Mutations in a minibinder against a Methylophaga pentapeptide repeat-containing protein

Target, the pentapeptide repeat-containing protein from Methylophaga: MKSMVIITALSLCSTAAFAYDKIYLKRLLEQNQCHHCDLSEAPLENHDLQGADMSEANLKGIILTNANVKGAWFTHSRMHGAQLEGANLSNSLMDYTQLIDANLKNATLDGAHLIFSDMSGADLTGASMIGVHDRGIKFCNTTMPDGTVNNDGC

Starting design, a minibinder of 63 residues: SLLEDYLEIFLRRAESAKENGKSISVVKRAFEMVKREFREQSDDEEAYKELVARGKEIVKAAQ

All structures and binding outcomes here came from a predictive model, and none was measured in an experiment.

The site was a patch of target loops rich in aromatic and charged side chains, and the binder lay against it with helices 1 and 2 and the loop between them. Target W73 sat among binder S16, A17, K22, V26 and A30. Helix 1 also reached target L93, D95, Y96, H113, I115, H133 and R135, while helix 2 met target H35, D53, S55, E56, T75, H76 and Y96. Each round compared one mutation with the reference, the best design up to that point, which was initially the starting design.

Round 1. E37R replaced a helix 2 glutamate that hydrogen-bonded to target H76 and rested against both H76 and Y96. The mutation was predicted to be unfavorable for binding and was dropped. The variant could not be placed reliably on the target, so its contacts were unknown. A longer, positive side chain was probably a poor substitute for a carboxylate able to accept a hydrogen bond from histidine.

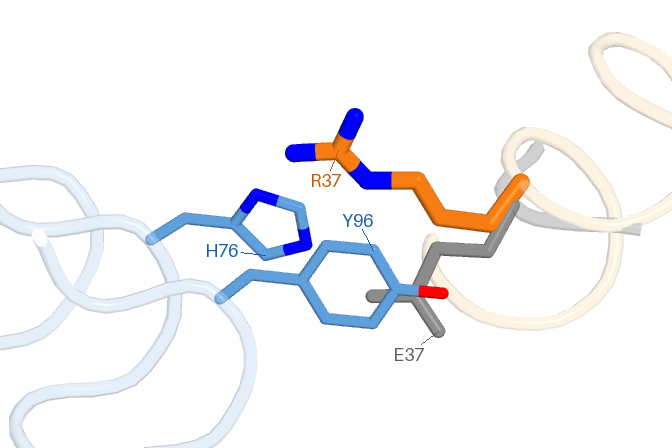
E37R laid onto the earlier design's pose, with the old side chain in gray, the new one in orange, and target H76 and Y96 in blue. Only one of the repeated predictions is pictured each time, with dashes for its possible hydrogen bonds; the text counts only contacts that most of the models share.

Round 2. R29A shortened a helix 2 arginine that formed a salt bridge with target D53, hydrogen-bonded to S55 and lay against H35. It left the binder's predicted hold looser than that of the reference and was not kept. No dependable bound structure emerged. A methyl group can supply neither the charge nor the hydrogen bond, which likely accounted for the loss.

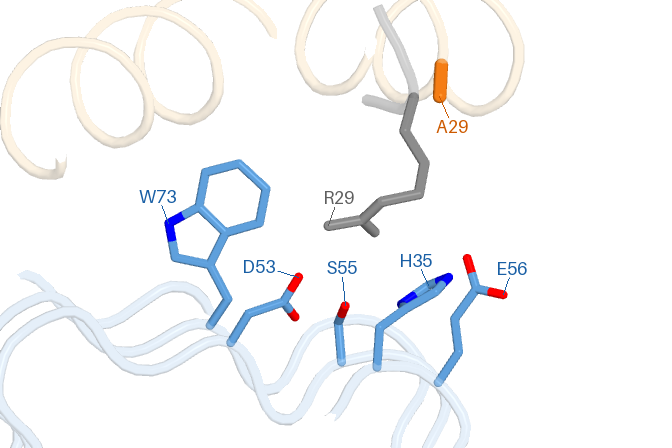
R29A with target H35, D53, S55, E56 and W73.

Round 3. K22E reversed the charge of a binder loop lysine that touched target W73 and hydrogen-bonded to the backbone of G51. With K22E in place, the binder underperformed the reference in the prediction, so lysine stayed. The variant's position was uncertain. Glutamate cannot donate a hydrogen bond to a backbone carbonyl, and nearby target D53 may also have repelled it.

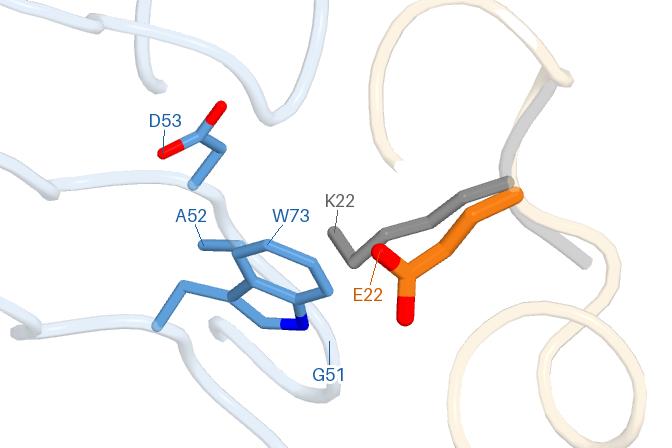
K22E laid onto the earlier design's pose, beside target G51, A52, D53 and W73.

Round 4. R12K changed a helix 1 arginine that lay against target H113 and H133 and hydrogen-bonded to the latter. The model indicated impaired binding, and the mutation was set aside. It gave no trustworthy placement from which to read new contacts. Positive charge alone was apparently not what this position needed.

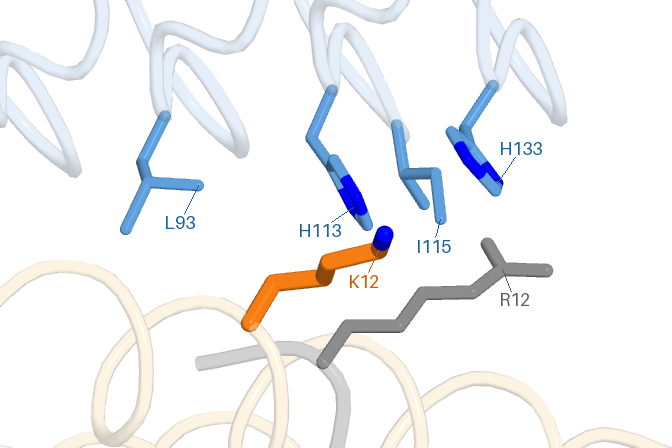
R12K with target L93, H113, I115 and H133.

Round 5. R29Q put a neutral amide in place of the arginine that engaged target H35, D53 and S55. The mutation undermined the predicted interaction and was discarded. The bound arrangement remained unresolved. Glutamine can form hydrogen bonds, but it presumably lacked the reach and charge to pair with target D53.

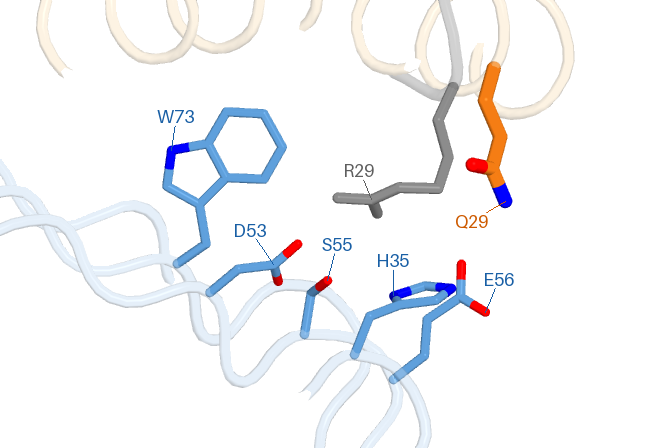
R29Q beside target H35, D53 and S55.

Round 6. R29M exchanged the same arginine, the partner of target H35, D53 and S55, for a long nonpolar side chain. The prediction suggested that the binder might well bind less avidly, and arginine was retained. Again the model did not settle on a complex. Length and flexibility seemed insufficient without the charged, hydrogen-bonding tip.

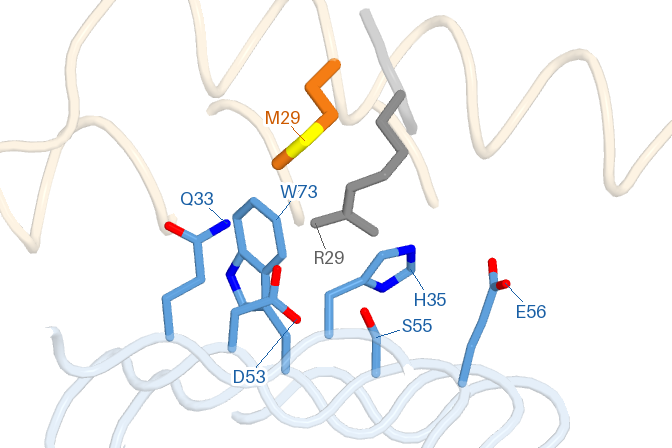
R29M among target Q33, H35, D53, S55, E56 and W73.

Round 7. R12A removed most of the helix 1 side chain that contacted target H113 and hydrogen-bonded to H133. It was predicted to be favorable for binding, and the variant became the reference. Alanine only grazed target H113, and the contact with H133 was gone. Holding a bulky, flexible arginine there may have cost more than its contacts returned, whereas alanine is compact, nonpolar and well suited to a helix.

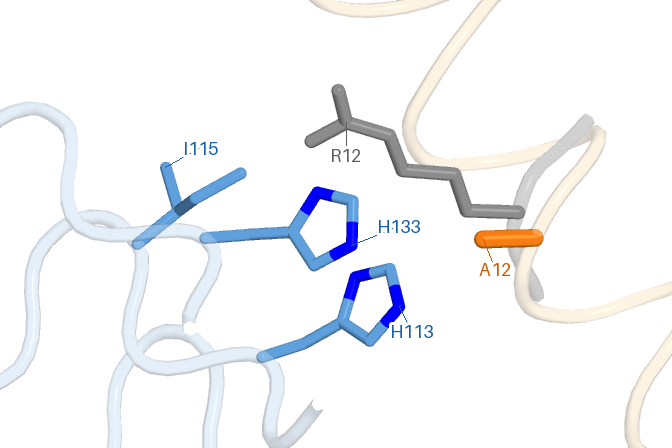
R12A with target H113, I115 and H133.

Round 8. F31Y added a hydroxyl to a helix 2 phenylalanine that had no persistent contact with the target. It left the modelled hold looser than that of the R12A reference and was dropped. Tyrosine likewise made no lasting contact, although binder M33 gained packing against target H76. The contacts did not explain the result; an effect on the binder's own fold was one possibility.

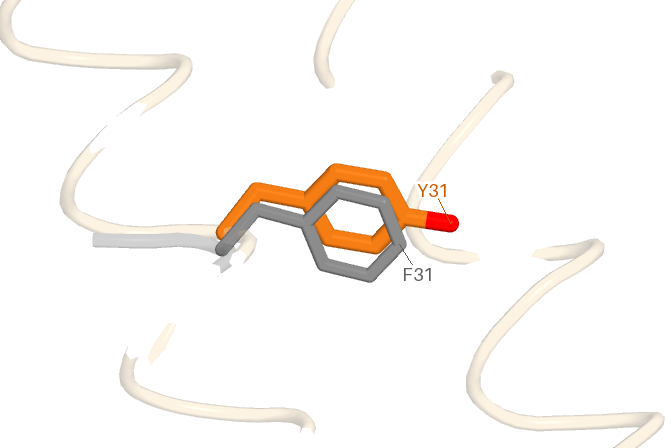
F31Y, with no target residue close enough to be drawn.

Round 9. N20H replaced an asparagine near the end of helix 1 that brushed target G51 and G71. With histidine in place, the binder was computed to underperform the reference, so asparagine stayed. The ring sat more fully against both glycines. That closer contact did not account for the loss, though the ring may have been an awkward fit against the target backbone.

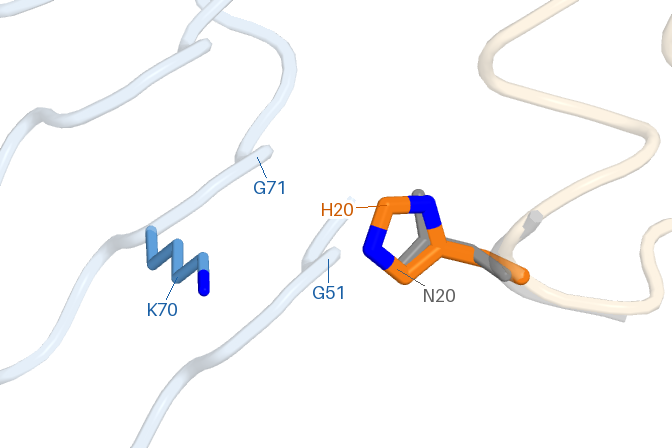
N20H beside target G51, K70 and G71.

Round 10. Q41F put an aromatic ring in place of a helix 2 glutamine that lightly touched target Y96. The model returned greatly impaired binding, and the mutation was rejected. The variant had no reliable placement. This spot may have needed a flexible polar group, and phenylalanine is both bulkier and unable to hydrogen-bond to the tyrosine hydroxyl.

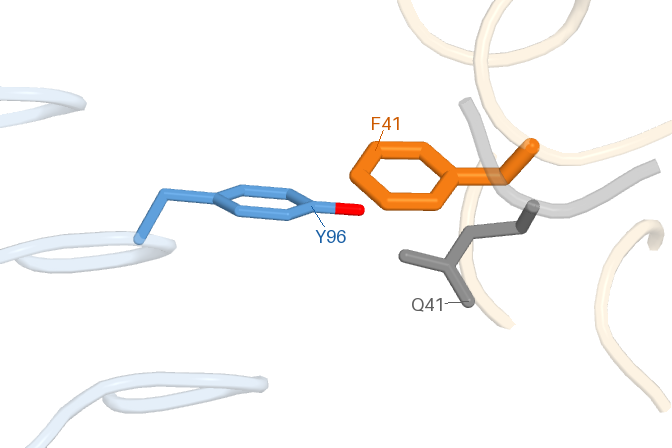
Q41F with target Y96.

Round 11. A12S added a hydroxyl to the helix 1 alanine that grazed target H113. The predicted interaction was severely undermined, and alanine was kept. New contacts could not be assigned with confidence. Serine is more polar and less favorable in a helix, so the arginine, lysine and serine results together suggested that alanine's advantage went beyond small size.

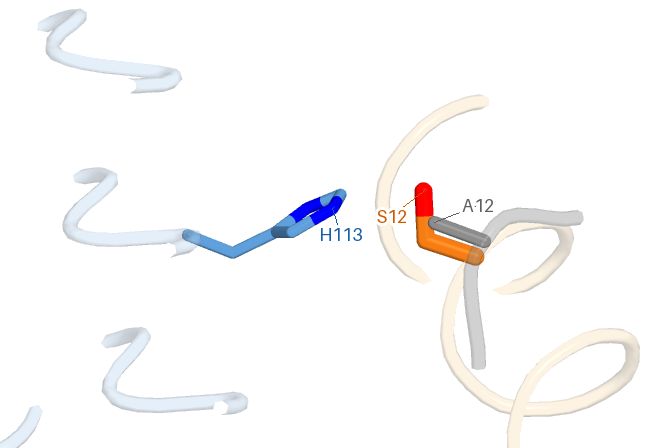
A12S with target H113.

Round 12. R36G removed the helix 2 side chain that formed a salt bridge with target E56. By the prediction, the binder might well bind far less avidly, and the reference stood. The model was unsure where the variant sat. Glycine both gives up the charge pair and tends to destabilize helices, and either effect could have contributed.

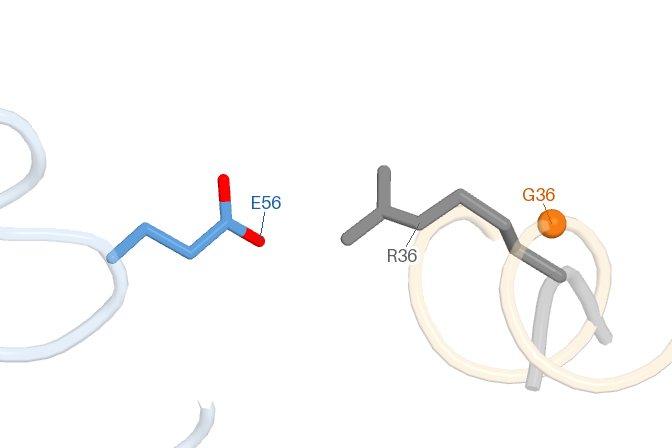
R36G with target E56.

Round 13. R29D reversed the charge of the arginine that paired with target D53 and, in this reference, hydrogen-bonded to H35 and S55. It was computed to be unfavorable for binding and was not adopted. Aspartate made no sustained target contact, and the salt bridges from binder R13 to target D95 and from binder R36 to target E56 also disappeared. As with alanine, glutamine and methionine, losing the long positive side chain was the likely cause, here perhaps compounded by repulsion from target D53.

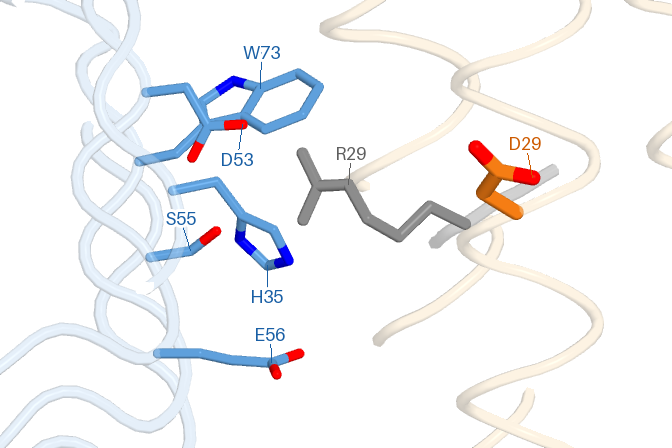
R29D with target H35, D53, S55, E56 and W73.

Round 14. R13H replaced a helix 1 arginine that rested on target L93 and formed a salt bridge with D95. It left the predicted hold far tighter, and the design carrying R12A and R13H became the reference. Histidine nestled against target W73, T75 and L93 and hydrogen-bonded to T75, while binder E8 gained a salt bridge with target R135. A compact ring with a polar edge probably suited this partly hydrophobic spot well enough to outweigh the lost pairing with target D95.

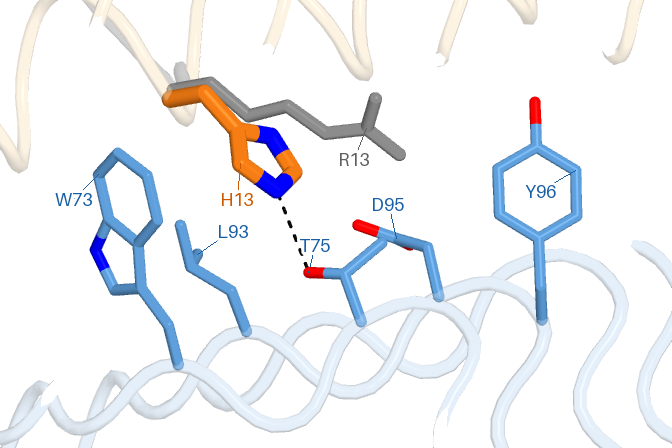
R13H among target W73, T75, L93, D95 and Y96.

Round 15. D5K reversed the charge of a helix 1 aspartate that touched target F116 and formed a salt bridge with R135. With D5K in place, the binder fell far short of the reference in predicted binding, so aspartate stayed. Lysine lay against both target residues, but the salt bridge was gone. Turning an attraction into a meeting of positive charges was the likely penalty.

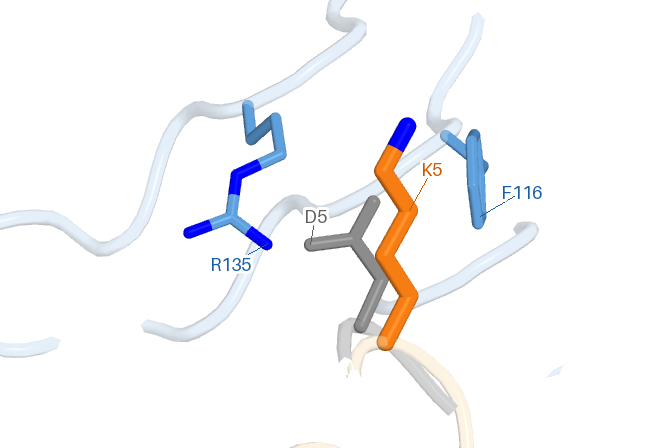
D5K with target F116 and R135.

Round 16. Y6L exchanged a helix 1 tyrosine that lay against target Y96 and F116 for a smaller, aliphatic residue. The model indicated improved binding, and Y6L joined R12A and R13H in the reference. Leucine retained only the contact with target Y96. Elsewhere, binder I9 lost its packing against target F116, and binder M33 gained packing against target H76. Leucine may have fitted more easily or steadied the helix, but the contacts gave no clear explanation, since the same M33 gain had accompanied F31Y.

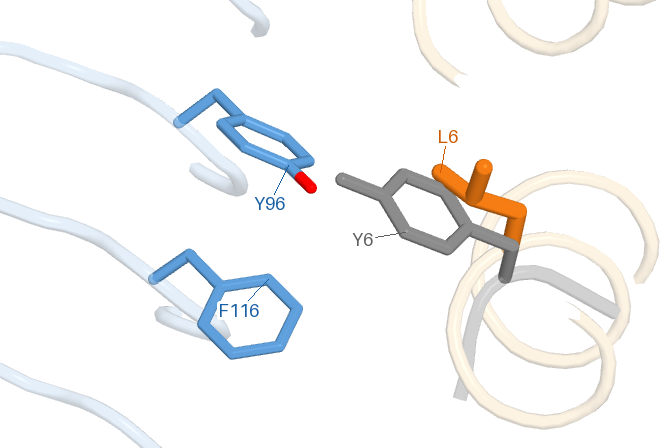
Y6L with target Y96 and F116.

Round 17. K22I put a branched nonpolar residue in place of the loop lysine that touched target W73 and hydrogen-bonded to the G51 backbone. The modelled interaction was undermined, and lysine was retained. Isoleucine still met target W73 but made no bond to G51. Neither isoleucine nor glutamate has a side-chain donor, which pointed to that hydrogen bond as an important part of lysine's role.

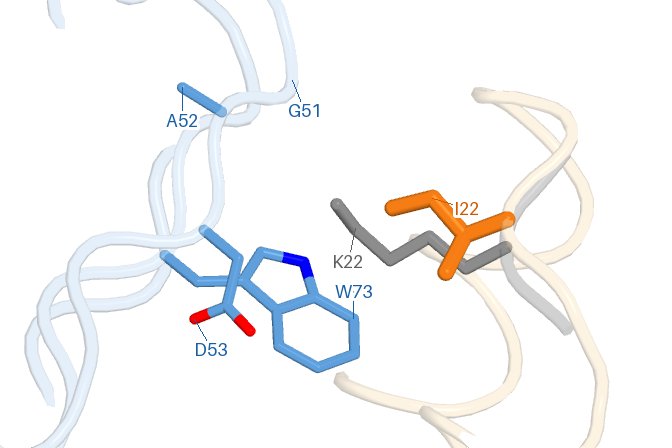
K22I beside target G51, A52, D53 and W73.

Round 18. S16L enlarged a helix 1 serine that hydrogen-bonded to target W73 and sat against both W73 and L93. The prediction suggested that the binder might well bind much less avidly, and the mutation was dropped. Leucine touched target G71 and L93 but no longer engaged W73. The space beside the tryptophan probably called for a small side chain able to form a hydrogen bond.

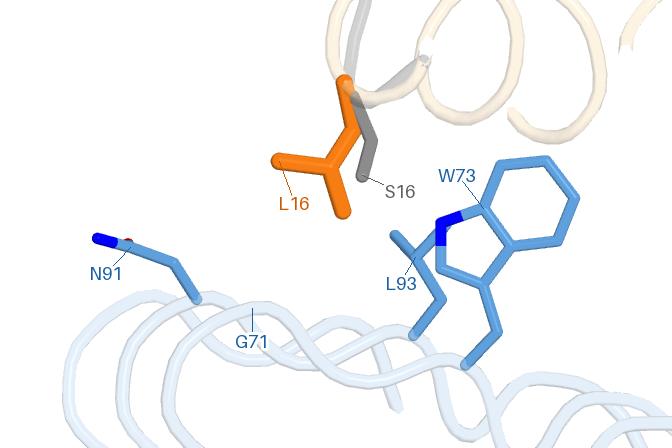
S16L among target G71, W73, N91 and L93.

The best design overall carried Y6L, R12A and R13H. It was predicted to bind far better than the starting design, and its interface was modelled with confidence.

Final design: SLLEDLLEIFLAHAESAKENGKSISVVKRAFEMVKREFREQSDDEEAYKELVARGKEIVKAAQ

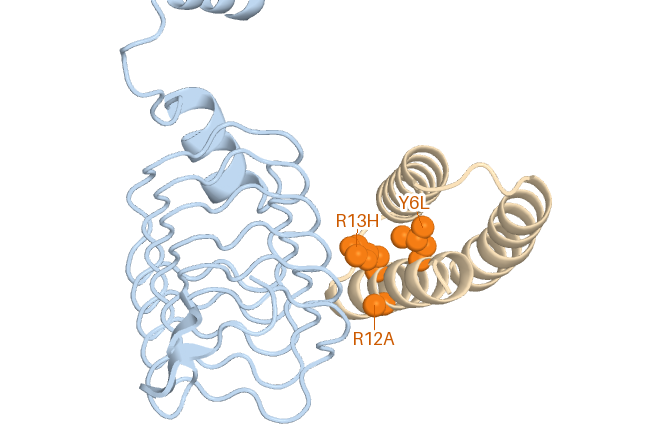
The whole final complex, with the target in pale blue, the binder in pale orange, and the side chains changed by Y6L, R12A and R13H as orange spheres.

The predictions favored a binder that closely surrounded target W73. On the binder, this meant a histidine at 13 that also hydrogen-bonded to target T75, a small hydrogen-bonding serine at 16, and a lysine at 22 that reached the backbone of target G51. Binder A17 and V26 added packing around the tryptophan, and binder I9 and M33 packed farther along the site, though none of these was varied. Alanine was preferred at 12 and leucine at 6, even though each touched less of the target than the residue it replaced.

Around that center, the predictions favored complementary polar side chains: binder D5, accompanied by E8, facing target R135; binder R29 facing target D53; binder R36 facing target E56; binder E37 facing target H76; and binder Q41, which hydrogen-bonded to target Y96 in the final model. They disfavored charge reversal at binder positions 5, 22, 29 and 37, every tested replacement of R29, bulkier residues at 16, 20, 31 and 41, lysine or serine at 12, and glycine at 36. Salt bridges were generally worth keeping in the model, except at position 13, where a closely fitting ring did far better.